The target was a lysozyme from Gammaproteobacteria.

Target sequence: MQISEKGLKKLKIYEGCSLTAYLCPARVWTIGYGHTRGVKPGDAITDEQATQFLLEDLAPVYLTIESNVKVPLTQGQFDALCSFIFNCGAGAFVRSTLLKKLNACDYKGAANEFMRWNQAGGRILPGLDARRASERTMFLS

Starting nanobody, numbered sequentially along its chain: EVQLVESGGGLVQAGESLRLSCAASGSIGRIVDMGWYRQPPGKQREGVAAITDEGFAGYAESVKGRFAISKANAKNTVYLQMNSLRPEDTAVYYCKVKIGRKSYWGQGTQVTVSS

This is the structural model for those sequences.
């Protein structure tokens, strides 16, 4: 499976885009929808190039889902997992209670686990809380 | 350039309500979310509430159930309804908008809750 067009549009909204290189809070040169590999100060890209980087950066996300999820997924469930893993990381997903519940065929319980991933630095970020709510809705659709 | 116009702050008694509003204008790209942060006296700025372009809301734990964020059908305007105000809600409240990967901030509006 791969992300749907609808899922890709939502991921683009959640991540936001920069067509010029900037230094992220972790002090890594970043461009597009969070792409870091090979990015140098002063780099600029088109919208099409930003989308291509996003699709390339989704390939490891697909691999993570295929390797670890042992139950059937709808397209909406797959898209929601793509957005979650892209944001939170493959390691966090593999260790998550979300994955444990999902592999036990507890789809509703897995959906609710999204809401636990709303913090950075030990503080709830309202923007993350809002994003998790959107992803949970996508998972249940 | 992006301009944020905040209104609705003021002085109220504990238990009362206030409604803040914020309108974004200018060279607006794609909005990721809009929301509110606050800075209590002598403390760090902290997140209060945010709403996505699609209307999904998120809140800090300390304000859940008391504050409600909403947006107008006209894009780029966000409201914060603050009910059951407490003295610890006293802060400068800042509107924030995320456009692309950049955040823009308002100048802040003072909210003071007396006991």
């Amino acid at each position: 499976m791969q992300i749907s067009e609808k899922g890709l549009k939502k991921l683009k909204i959640y991540e936001g885009c920069s067509l010029t290189a900037y230094l992220c809070p972790a002090r890594v040169w970043t461009i597009g929808y969070g792409h870091t590999r090979g990015v140098k100060p002063g780099d600029a890209i088109t919208d099409e190039q930003a989308t291509q980087f996003l699709l390339e950066d989704l390939a490891p996300v697909y691999l993570t889902i295929e390797s670890n999820v042992k139950v059937p997924l709808t397209q909406g469930q797959f898209d929601a997992l793509c957005s979650f893993i892209f944001n939170c990381g493959a390691g966090a997903f593999v260790r998550s209670t979300l994955l444990k519940k999902l592999n036990a065929c507890d789809y509703k319980g897995a959906a609710n686990e999204f809401m636990r991933w709303n913090q950075a630095g030990g503080r709830i970020l309202p923007g993350l809380d809002a994003r998790r709510a959107s992803e949970r809705t996508m998972f249940l659709s | 350039e992006v301009q944020l116009v905040e209104s609705g702050g003021g002085l109220v008694q504990a238990g009362e309500s206030l409604r803040l509003s914020c309108a974004a204008s200018g060279s607006i790209g794609r909005i990721v979310d809009m929301g509110w942060y606050r800075q209590p006296p002598g403390k760090q700025r902290e997140g209060v509430a945010a709403i996505t372009d699609e209307g999904f809301a998120g809140y800090a734990e300390s304000v859940k159930g008391r504050f409600a964020i909403s947006k107008a059908n006209a894009k780029n305007t966000v409201y914060l309804q603050m009910n059951s105000l407490r003295p610890e809600d006293t802060a400068v409240y800042y509107c924030k908008v995320k456009i692309g990967r950049k955040s823009y901030w308002g100048q802040g509006t003072q909210v003071t809750v007396s006991s």

Binding was never measured, and every structure and outcome described here is a computational prediction.

## Variant 1: Phe56 to Val

The binder's Phe56, a CDR2 residue lying against Ala133, Ser134 and Thr137 of a target helix, was changed to Val. The edit was predicted to diminish binding sharply relative to the starting design, which remained the parent, or best design so far. The variant could not be placed reliably on the target. A short, branched valine probably could not cover the helical surface that the ring had spanned.

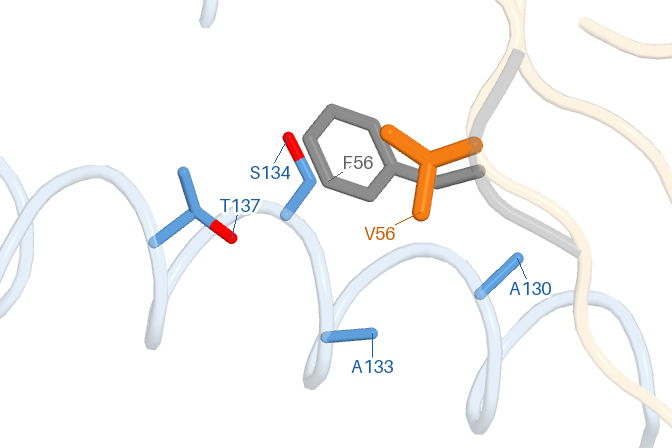
Phe56 to Val, with the old side chain in gray, the new one in orange, and target Ala130, Ala133, Ser134 and Thr137 in blue. Dashes in these pictures mark polar contacts in a single prediction; the description keeps to bonds found in a majority of the models.

## Variant 2: Asp33 to Leu, Arg101 to Tyr

Asp33 in CDR1, which grazed target Gly127, became Leu, and Arg101 in CDR3 became Tyr. The arginine had formed a salt bridge with target Glu15, hydrogen-bonded to that residue's backbone and to Tyr22, and rested on Gly16, Cys17, Ser18 and Tyr22.

The pair greatly underperformed the parent in silico and was dropped. No dependable complex emerged. Losing arginine's charged, hydrogen-bonding tip was a plausible cause, although Leu33 may have contributed.

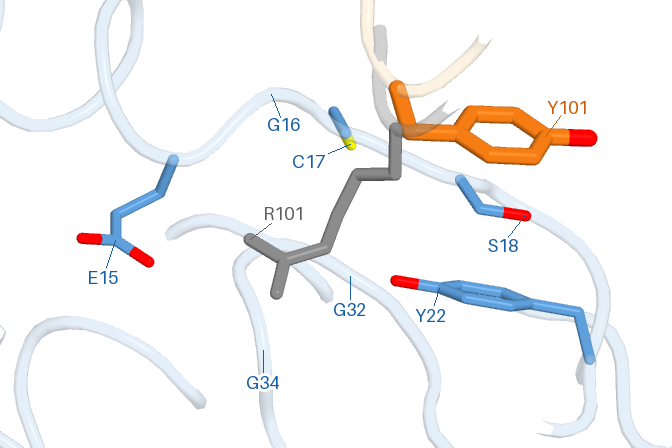
Arg101 to Tyr beside target Glu15, Gly16, Cys17, Ser18 and Tyr22.

## Variant 3: Val32 to Ile

Val32 in CDR1, in light contact with target Ile13, Tyr14 and Gly16, was lengthened by one carbon to Ile. This was expected to hurt binding, so valine stayed. Ile32 settled more closely against target Ile13, a seemingly good hydrophobic match that left the setback unexplained.

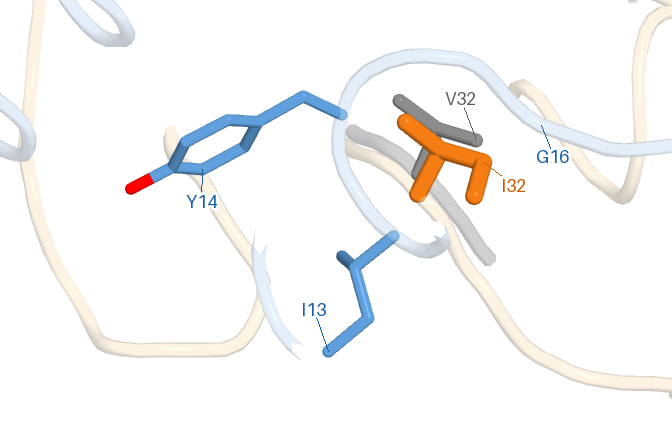
Val32 to Ile near target Ile13, Tyr14 and Gly16.

## Variant 4: Ala57 to Met, Gly100 to Pro

Ala57 in CDR2 became Met, and Gly100 in CDR3 became Pro. The alanine had brushed target Asp129 and Ala130, and the glycine target Glu15, Gly16 and Cys17. Together the edits were predicted to diminish binding, and neither was kept.

Met57 made only glancing contacts. Pro100 pressed on target Gly16 in place of binder Arg101, while binder Glu54 lost its salt bridge to target Lys10 and its hydrogen bond to Ser134. Either the added bulk or the stiffer loop may have shifted the binder.

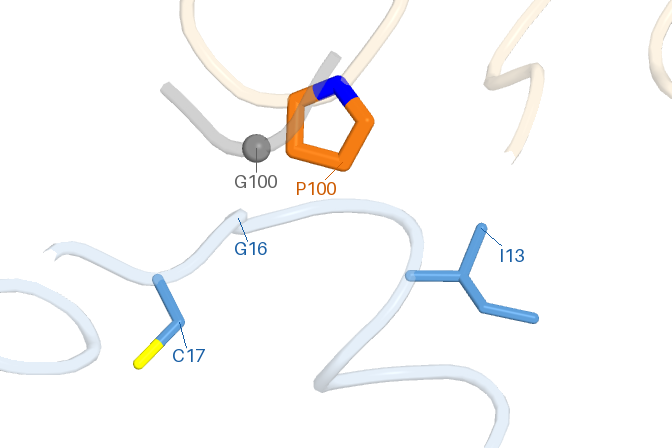
Gly100 to Pro with target Ile13, Gly16 and Cys17.

## Variant 5: Gly29 to Ser, Arg101 to Lys

Gly29 in CDR1, which had no lasting target contact, became Ser. Arg101 in CDR3, bonded to target Glu15 and Tyr22 and lying along the loop between them, became Lys. This variant outperformed the parent in silico and replaced it.

Lys101 kept both bonds to target Glu15 and lay against Glu15, Gly16 and Tyr22, though the hydrogen bond to Tyr22 was gone. Ser29 found no steady partner. Elsewhere, binder Arg30 gained a salt bridge to target Asp47, and binder Glu54 packed against target Lys10. Lysine apparently preserved the useful chemistry with a smaller tip, but the gain could not be assigned to either edit alone.

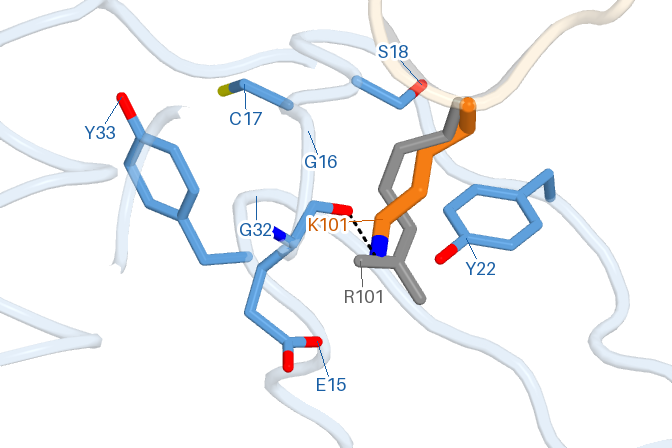
Arg101 to Lys among target Glu15, Gly16, Cys17, Ser18 and Tyr22.

## Variant 6: Gly58 to Ser, Tyr59 to His

In CDR2, Gly58 became Ser and Tyr59 became His. The glycine had skimmed target Pro126, Asp129 and Ala130, while the tyrosine's backbone hydrogen-bonded to Asp129. The edits were expected to hurt binding severely and were discarded. The binder's placement became uncertain. Histidine can make the same backbone bond in principle, so crowding by Ser58 or altered support from the ring at 59 may have moved this segment.

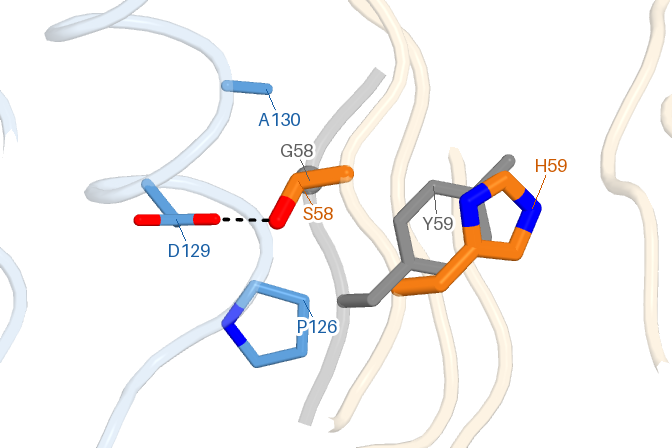
Gly58 to Ser and Tyr59 to His opposite target Pro126, Asp129 and Ala130.

## Variant 7: Glu54 to Asp

Glu54 in CDR2 was shortened to Asp. In the parent, it lay against target Lys10, formed a salt bridge with it and hydrogen-bonded to Tyr14. The edit was predicted to boost binding and was carried forward.

Asp54 retained both polar bonds and nestled against target Ile13 and Tyr14, and binder Thr52 also came to rest on Tyr14. Removing one methylene group probably let the loop sit closer to the helix without sacrificing the charge pair.

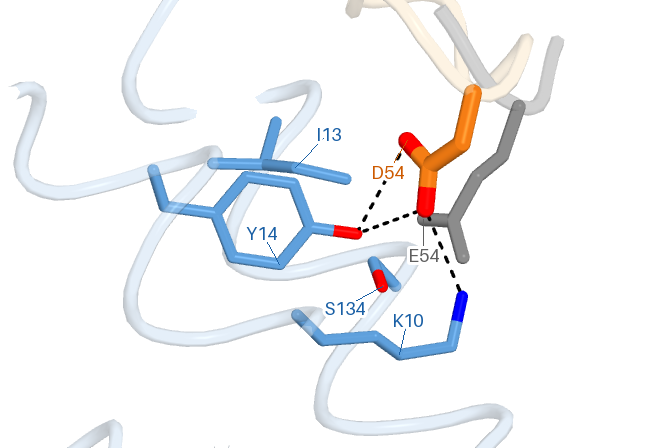
Glu54 to Asp beside target Lys10, Ile13, Tyr14 and Ser134.

## Variant 8: Asp54 to Tyr

The binder's new Asp54, bonded to target Lys10 and Tyr14 and touching Ile13, was changed to Tyr. In silico, the variant underperformed by a wide margin, and aspartate was retained.

Tyr54 leaned on target Lys10 and Ile13 but made neither polar bond. Binder Arg30 also lost its bridge to target Asp47, and binder Thr52 its packing with target Tyr14. The site appeared to favor a compact acid, for which aromatic surface was a poor substitute.

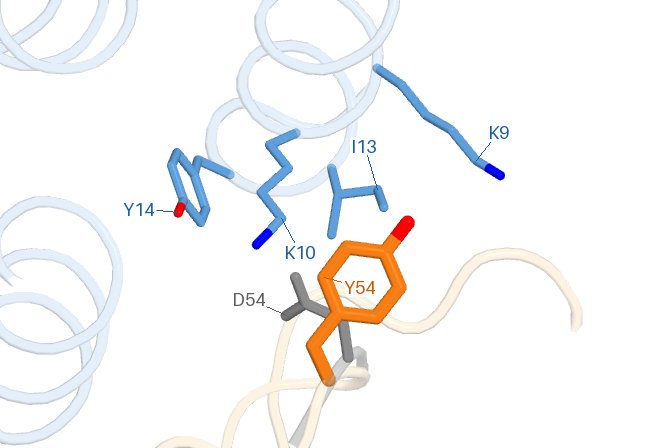
Asp54 to Tyr with target Lys9, Lys10, Ile13 and Tyr14.

## Variant 9: Ala57 to Ile

Ala57 in CDR2, now just within reach of target Ala130 and Ala133, became Ile. This single edit was predicted to diminish binding greatly and was not adopted. There was no reliable pose to inspect. Along with the earlier methionine variant, the result suggested little tolerance for bulk here.

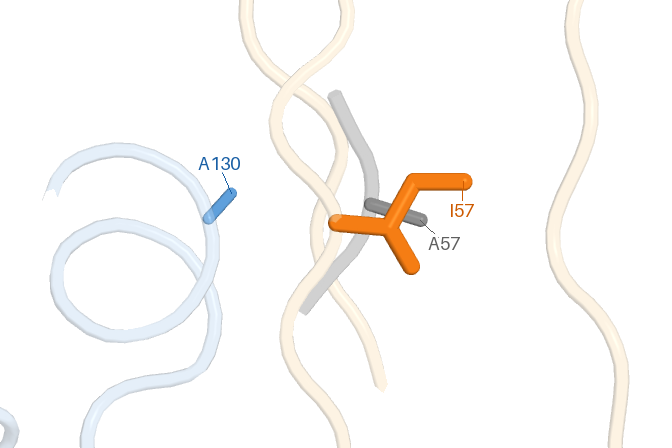
Ala57 to Ile near target Ala130, with the variant laid onto the parent's pose.

## Variant 10: Lys101 to Tyr

Lys101 in CDR3 became Tyr. The lysine had engaged both the charge and the backbone of target Glu15 while resting on Gly16 and Tyr22. The change was expected to hurt binding badly, so lysine stayed.

As in variant 2, no convincing complex formed, but this time tyrosine alone was responsible. Its rigid, neutral ring probably could not reproduce the reach and bonding of a flexible, positively charged side chain.

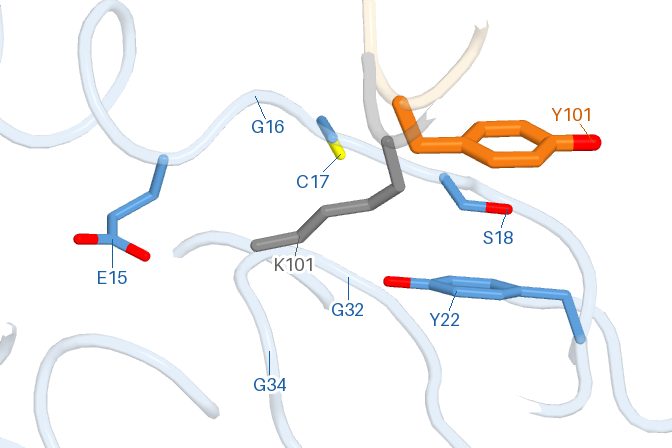
Lys101 to Tyr beside target Glu15, Gly16, Cys17, Ser18 and Tyr22.

## Variant 11: Gly58 to Tyr

Gly58 in CDR2, lightly touching target Pro126, Asp129 and Ala130, was replaced by Tyr. The variant heavily underperformed the parent in silico and was set aside.

The binder adopted a different pose, with Tyr58 against target Leu63, Thr64, Ser67 and Val94 and hydrogen-bonded to Thr64. The original interface probably had no room for the ring, so these new contacts came at the expense of the parent's arrangement.

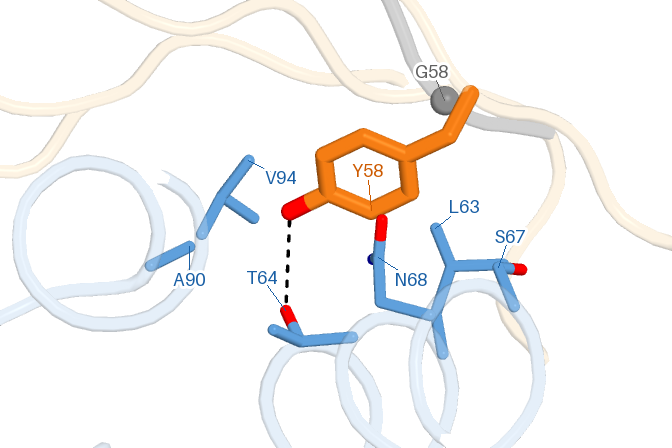
Gly58 to Tyr near target Leu63, Thr64, Ser67 and Val94, with the parent laid onto the variant's pose.

## Variant 12: Gly58 to Leu, Tyr59 to Arg

Binder Gly58, close to target Pro126, Asp129 and Ala130, became Leu, while Tyr59, whose backbone bonded to that aspartate, became Arg. The combination was predicted to diminish binding steeply and was rejected. No trustworthy placement was found. Although arginine could in principle pair with target Asp129, a side chain at 58 may again have prevented a close approach.

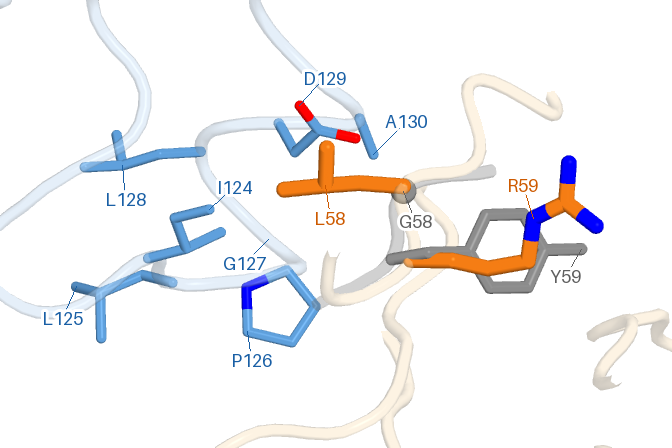
Gly58 to Leu and Tyr59 to Arg beside target Ile124 through Ala130, with the variant laid onto the parent's pose.

## Variant 13: Ile28 to Leu, Ser103 to Asp

Ile28 in CDR1 became Leu, and Ser103 in CDR3 became Asp. Neither had touched the target consistently. The edits were expected to help binding, and both passed into the next parent.

The new residues also lacked steady contacts, and binder Lys101 lost its salt bridge to target Glu15 while keeping the hydrogen bond to its backbone. The contacts did not explain the gain, though either edit might have influenced loop shape.

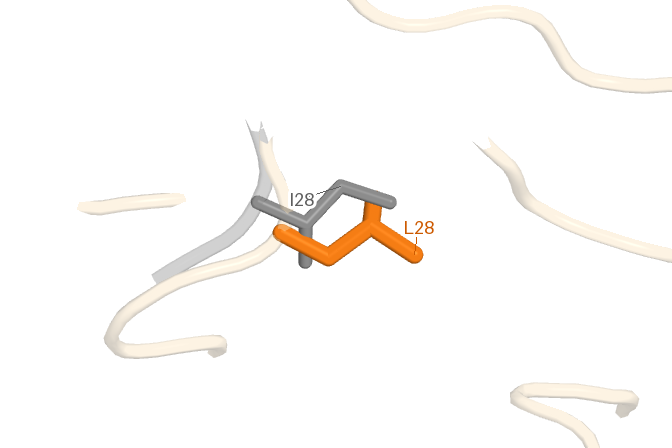
Ile28 to Leu, with no target residue near enough to be drawn.

## Variant 14: Thr52 to Ile, Gly100 to Asn

Thr52 in CDR2, seated against target Tyr14 and Ala130, became Ile. Gly100 in CDR3, which grazed target Glu15 through Cys17, became Asn. The variant underperformed in silico, leaving the parent unchanged.

Ile52 kept the same neighbors, and Asn100 met target Cys17. Binder Asp54 gained a hydrogen bond to target Ser134, Phe56 reached target Ala133, and Lys101 recovered its salt bridge. However, Asp54 lost its contact with target Ile13 and its hydrogen bond to Tyr14, and binder Val32 slipped off Tyr14. The losses on this helix seemingly outweighed the gains, whichever edit caused them.

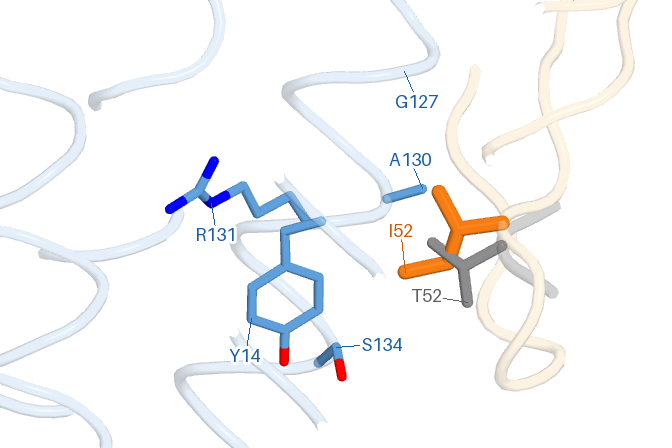
Thr52 to Ile among target Tyr14, Gly127, Ala130, Arg131 and Ser134.

## Variant 15: Arg30 to Tyr, Gly100 to Leu

Arg30 in CDR1, by now only brushing target Tyr33, became Tyr, and Gly100 in CDR3, at the edge of target Glu15 through Cys17, became Leu. The pair was expected to hurt binding greatly and was not kept.

Tyr30 had no stable target contact, and Leu100 lay on target Cys17. Binder Asp54 again lost its Ile13 contact and Tyr14 hydrogen bond, and framework Gln44 lost its hydrogen bond to target Arg123. All three replacements of Gly100 thus coincided with disruption at binder position 54, hinting that a side chain at 100 tilted the binder, although none was tested alone.

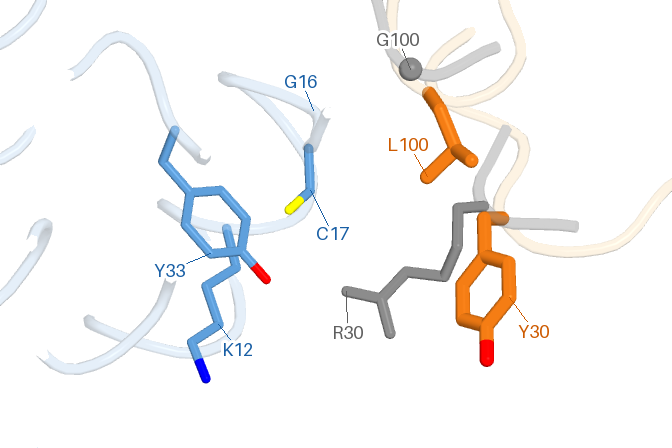
Gly100 to Leu and Arg30 to Tyr with target Lys12, Gly16, Cys17 and Tyr33.

## Variant 16: Ile31 to Thr, Lys101 to Leu

Ile31 in CDR1, in faint contact with target Ile13, became Thr. Lys101 in CDR3, hydrogen-bonded to the backbone of target Glu15 and resting on Gly16 and Tyr22, became Leu. These edits were predicted to diminish binding sharply and were dropped.

Thr31 still only skimmed target Ile13. Leu101 covered target Gly16, Cys17, Ser18 and Tyr22, and binder Phe56 and Glu61 gained contacts with target Ala133 and Ile124, respectively. The extra packing probably could not replace the lost bond to Glu15, though Thr31 may have shared the blame.

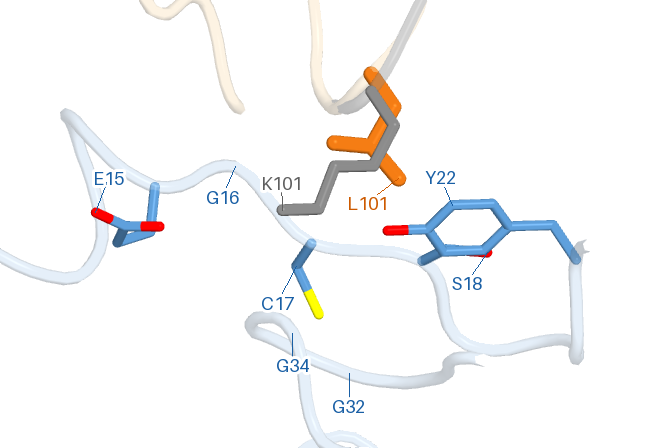
Lys101 to Leu beside target Glu15, Gly16, Cys17, Ser18 and Tyr22.

## Variant 17: Phe56 to Ser, Gly58 to Val

In CDR2, Phe56, lying on target Ser134 and Thr137, became Ser, and Gly58, skirting target Pro126, Asp129 and Ala130, became Val. The variant severely underperformed in silico, and the parent stood. No credible pose was obtained. Either edit might have sufficed, since removing the ring at 56 and adding bulk at 58 had each fared poorly alone.

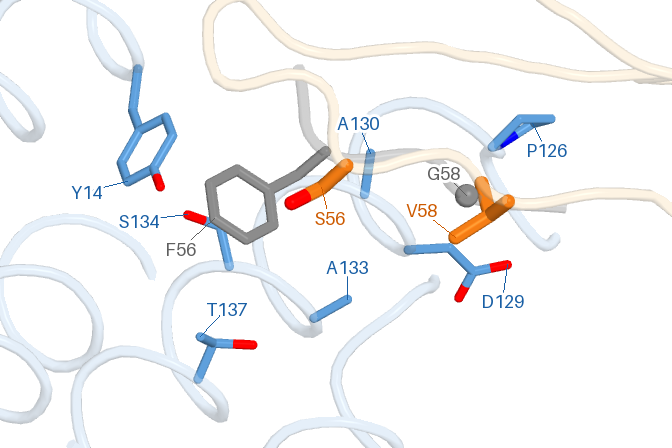
Phe56 to Ser and Gly58 to Val facing target Pro126, Asp129, Ala130, Ala133, Ser134 and Thr137.

## The resulting design

The best design was variant 13, which carried Ile28 to Leu, Gly29 to Ser, Glu54 to Asp, Arg101 to Lys and Ser103 to Asp. It far outperformed the starting nanobody in silico, and its interface was modelled with confidence.

Final sequence: EVQLVESGGGLVQAGESLRLSCAASGSLSRIVDMGWYRQPPGKQREGVAAITDDGFAGYAESVKGRFAISKANAKNTVYLQMNSLRPEDTAVYYCKVKIGKKDYWGQGTQVTVSS

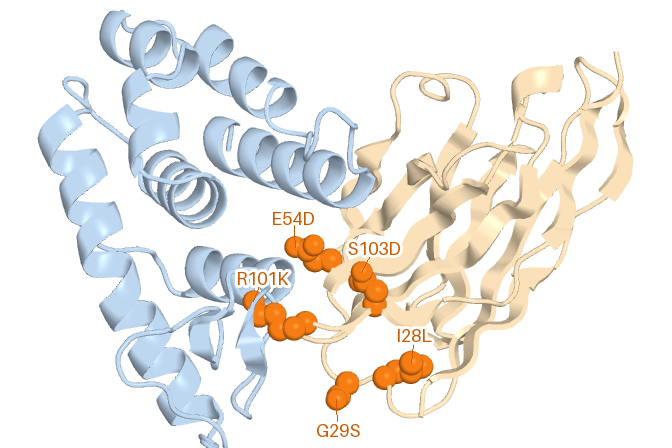
The final complex, with the target in pale blue, the binder in pale orange and the side chains that differ from the start as orange spheres.

The predictions favored a binder with two polar anchors. One was a short acid at position 54, paired with target Lys10 and hydrogen-bonded to Tyr14. The other was a flexible, positive side chain at 101, whose hydrogen bond to the backbone of target Glu15 seemed to matter more than its salt bridge. They also favored phenylalanine at 56, spread over target Ser134 and Thr137. Compact binder residues filled in the surface, with Val32 on target Tyr14, Thr52 on Tyr14 and Ala130, and Ala50 on Pro126. Hydrogen bonds from Gln44 to target Arg123 and from the Tyr59 backbone to target Asp129 completed the interface.

The predictions argued against tyrosine at either anchor, a small side chain at 56, and added bulk at Ala57, Gly58 or, less certainly, Gly100. Against this lysozyme, they favored a close fit that preserved the polar anchors over larger side chains that merely added contact.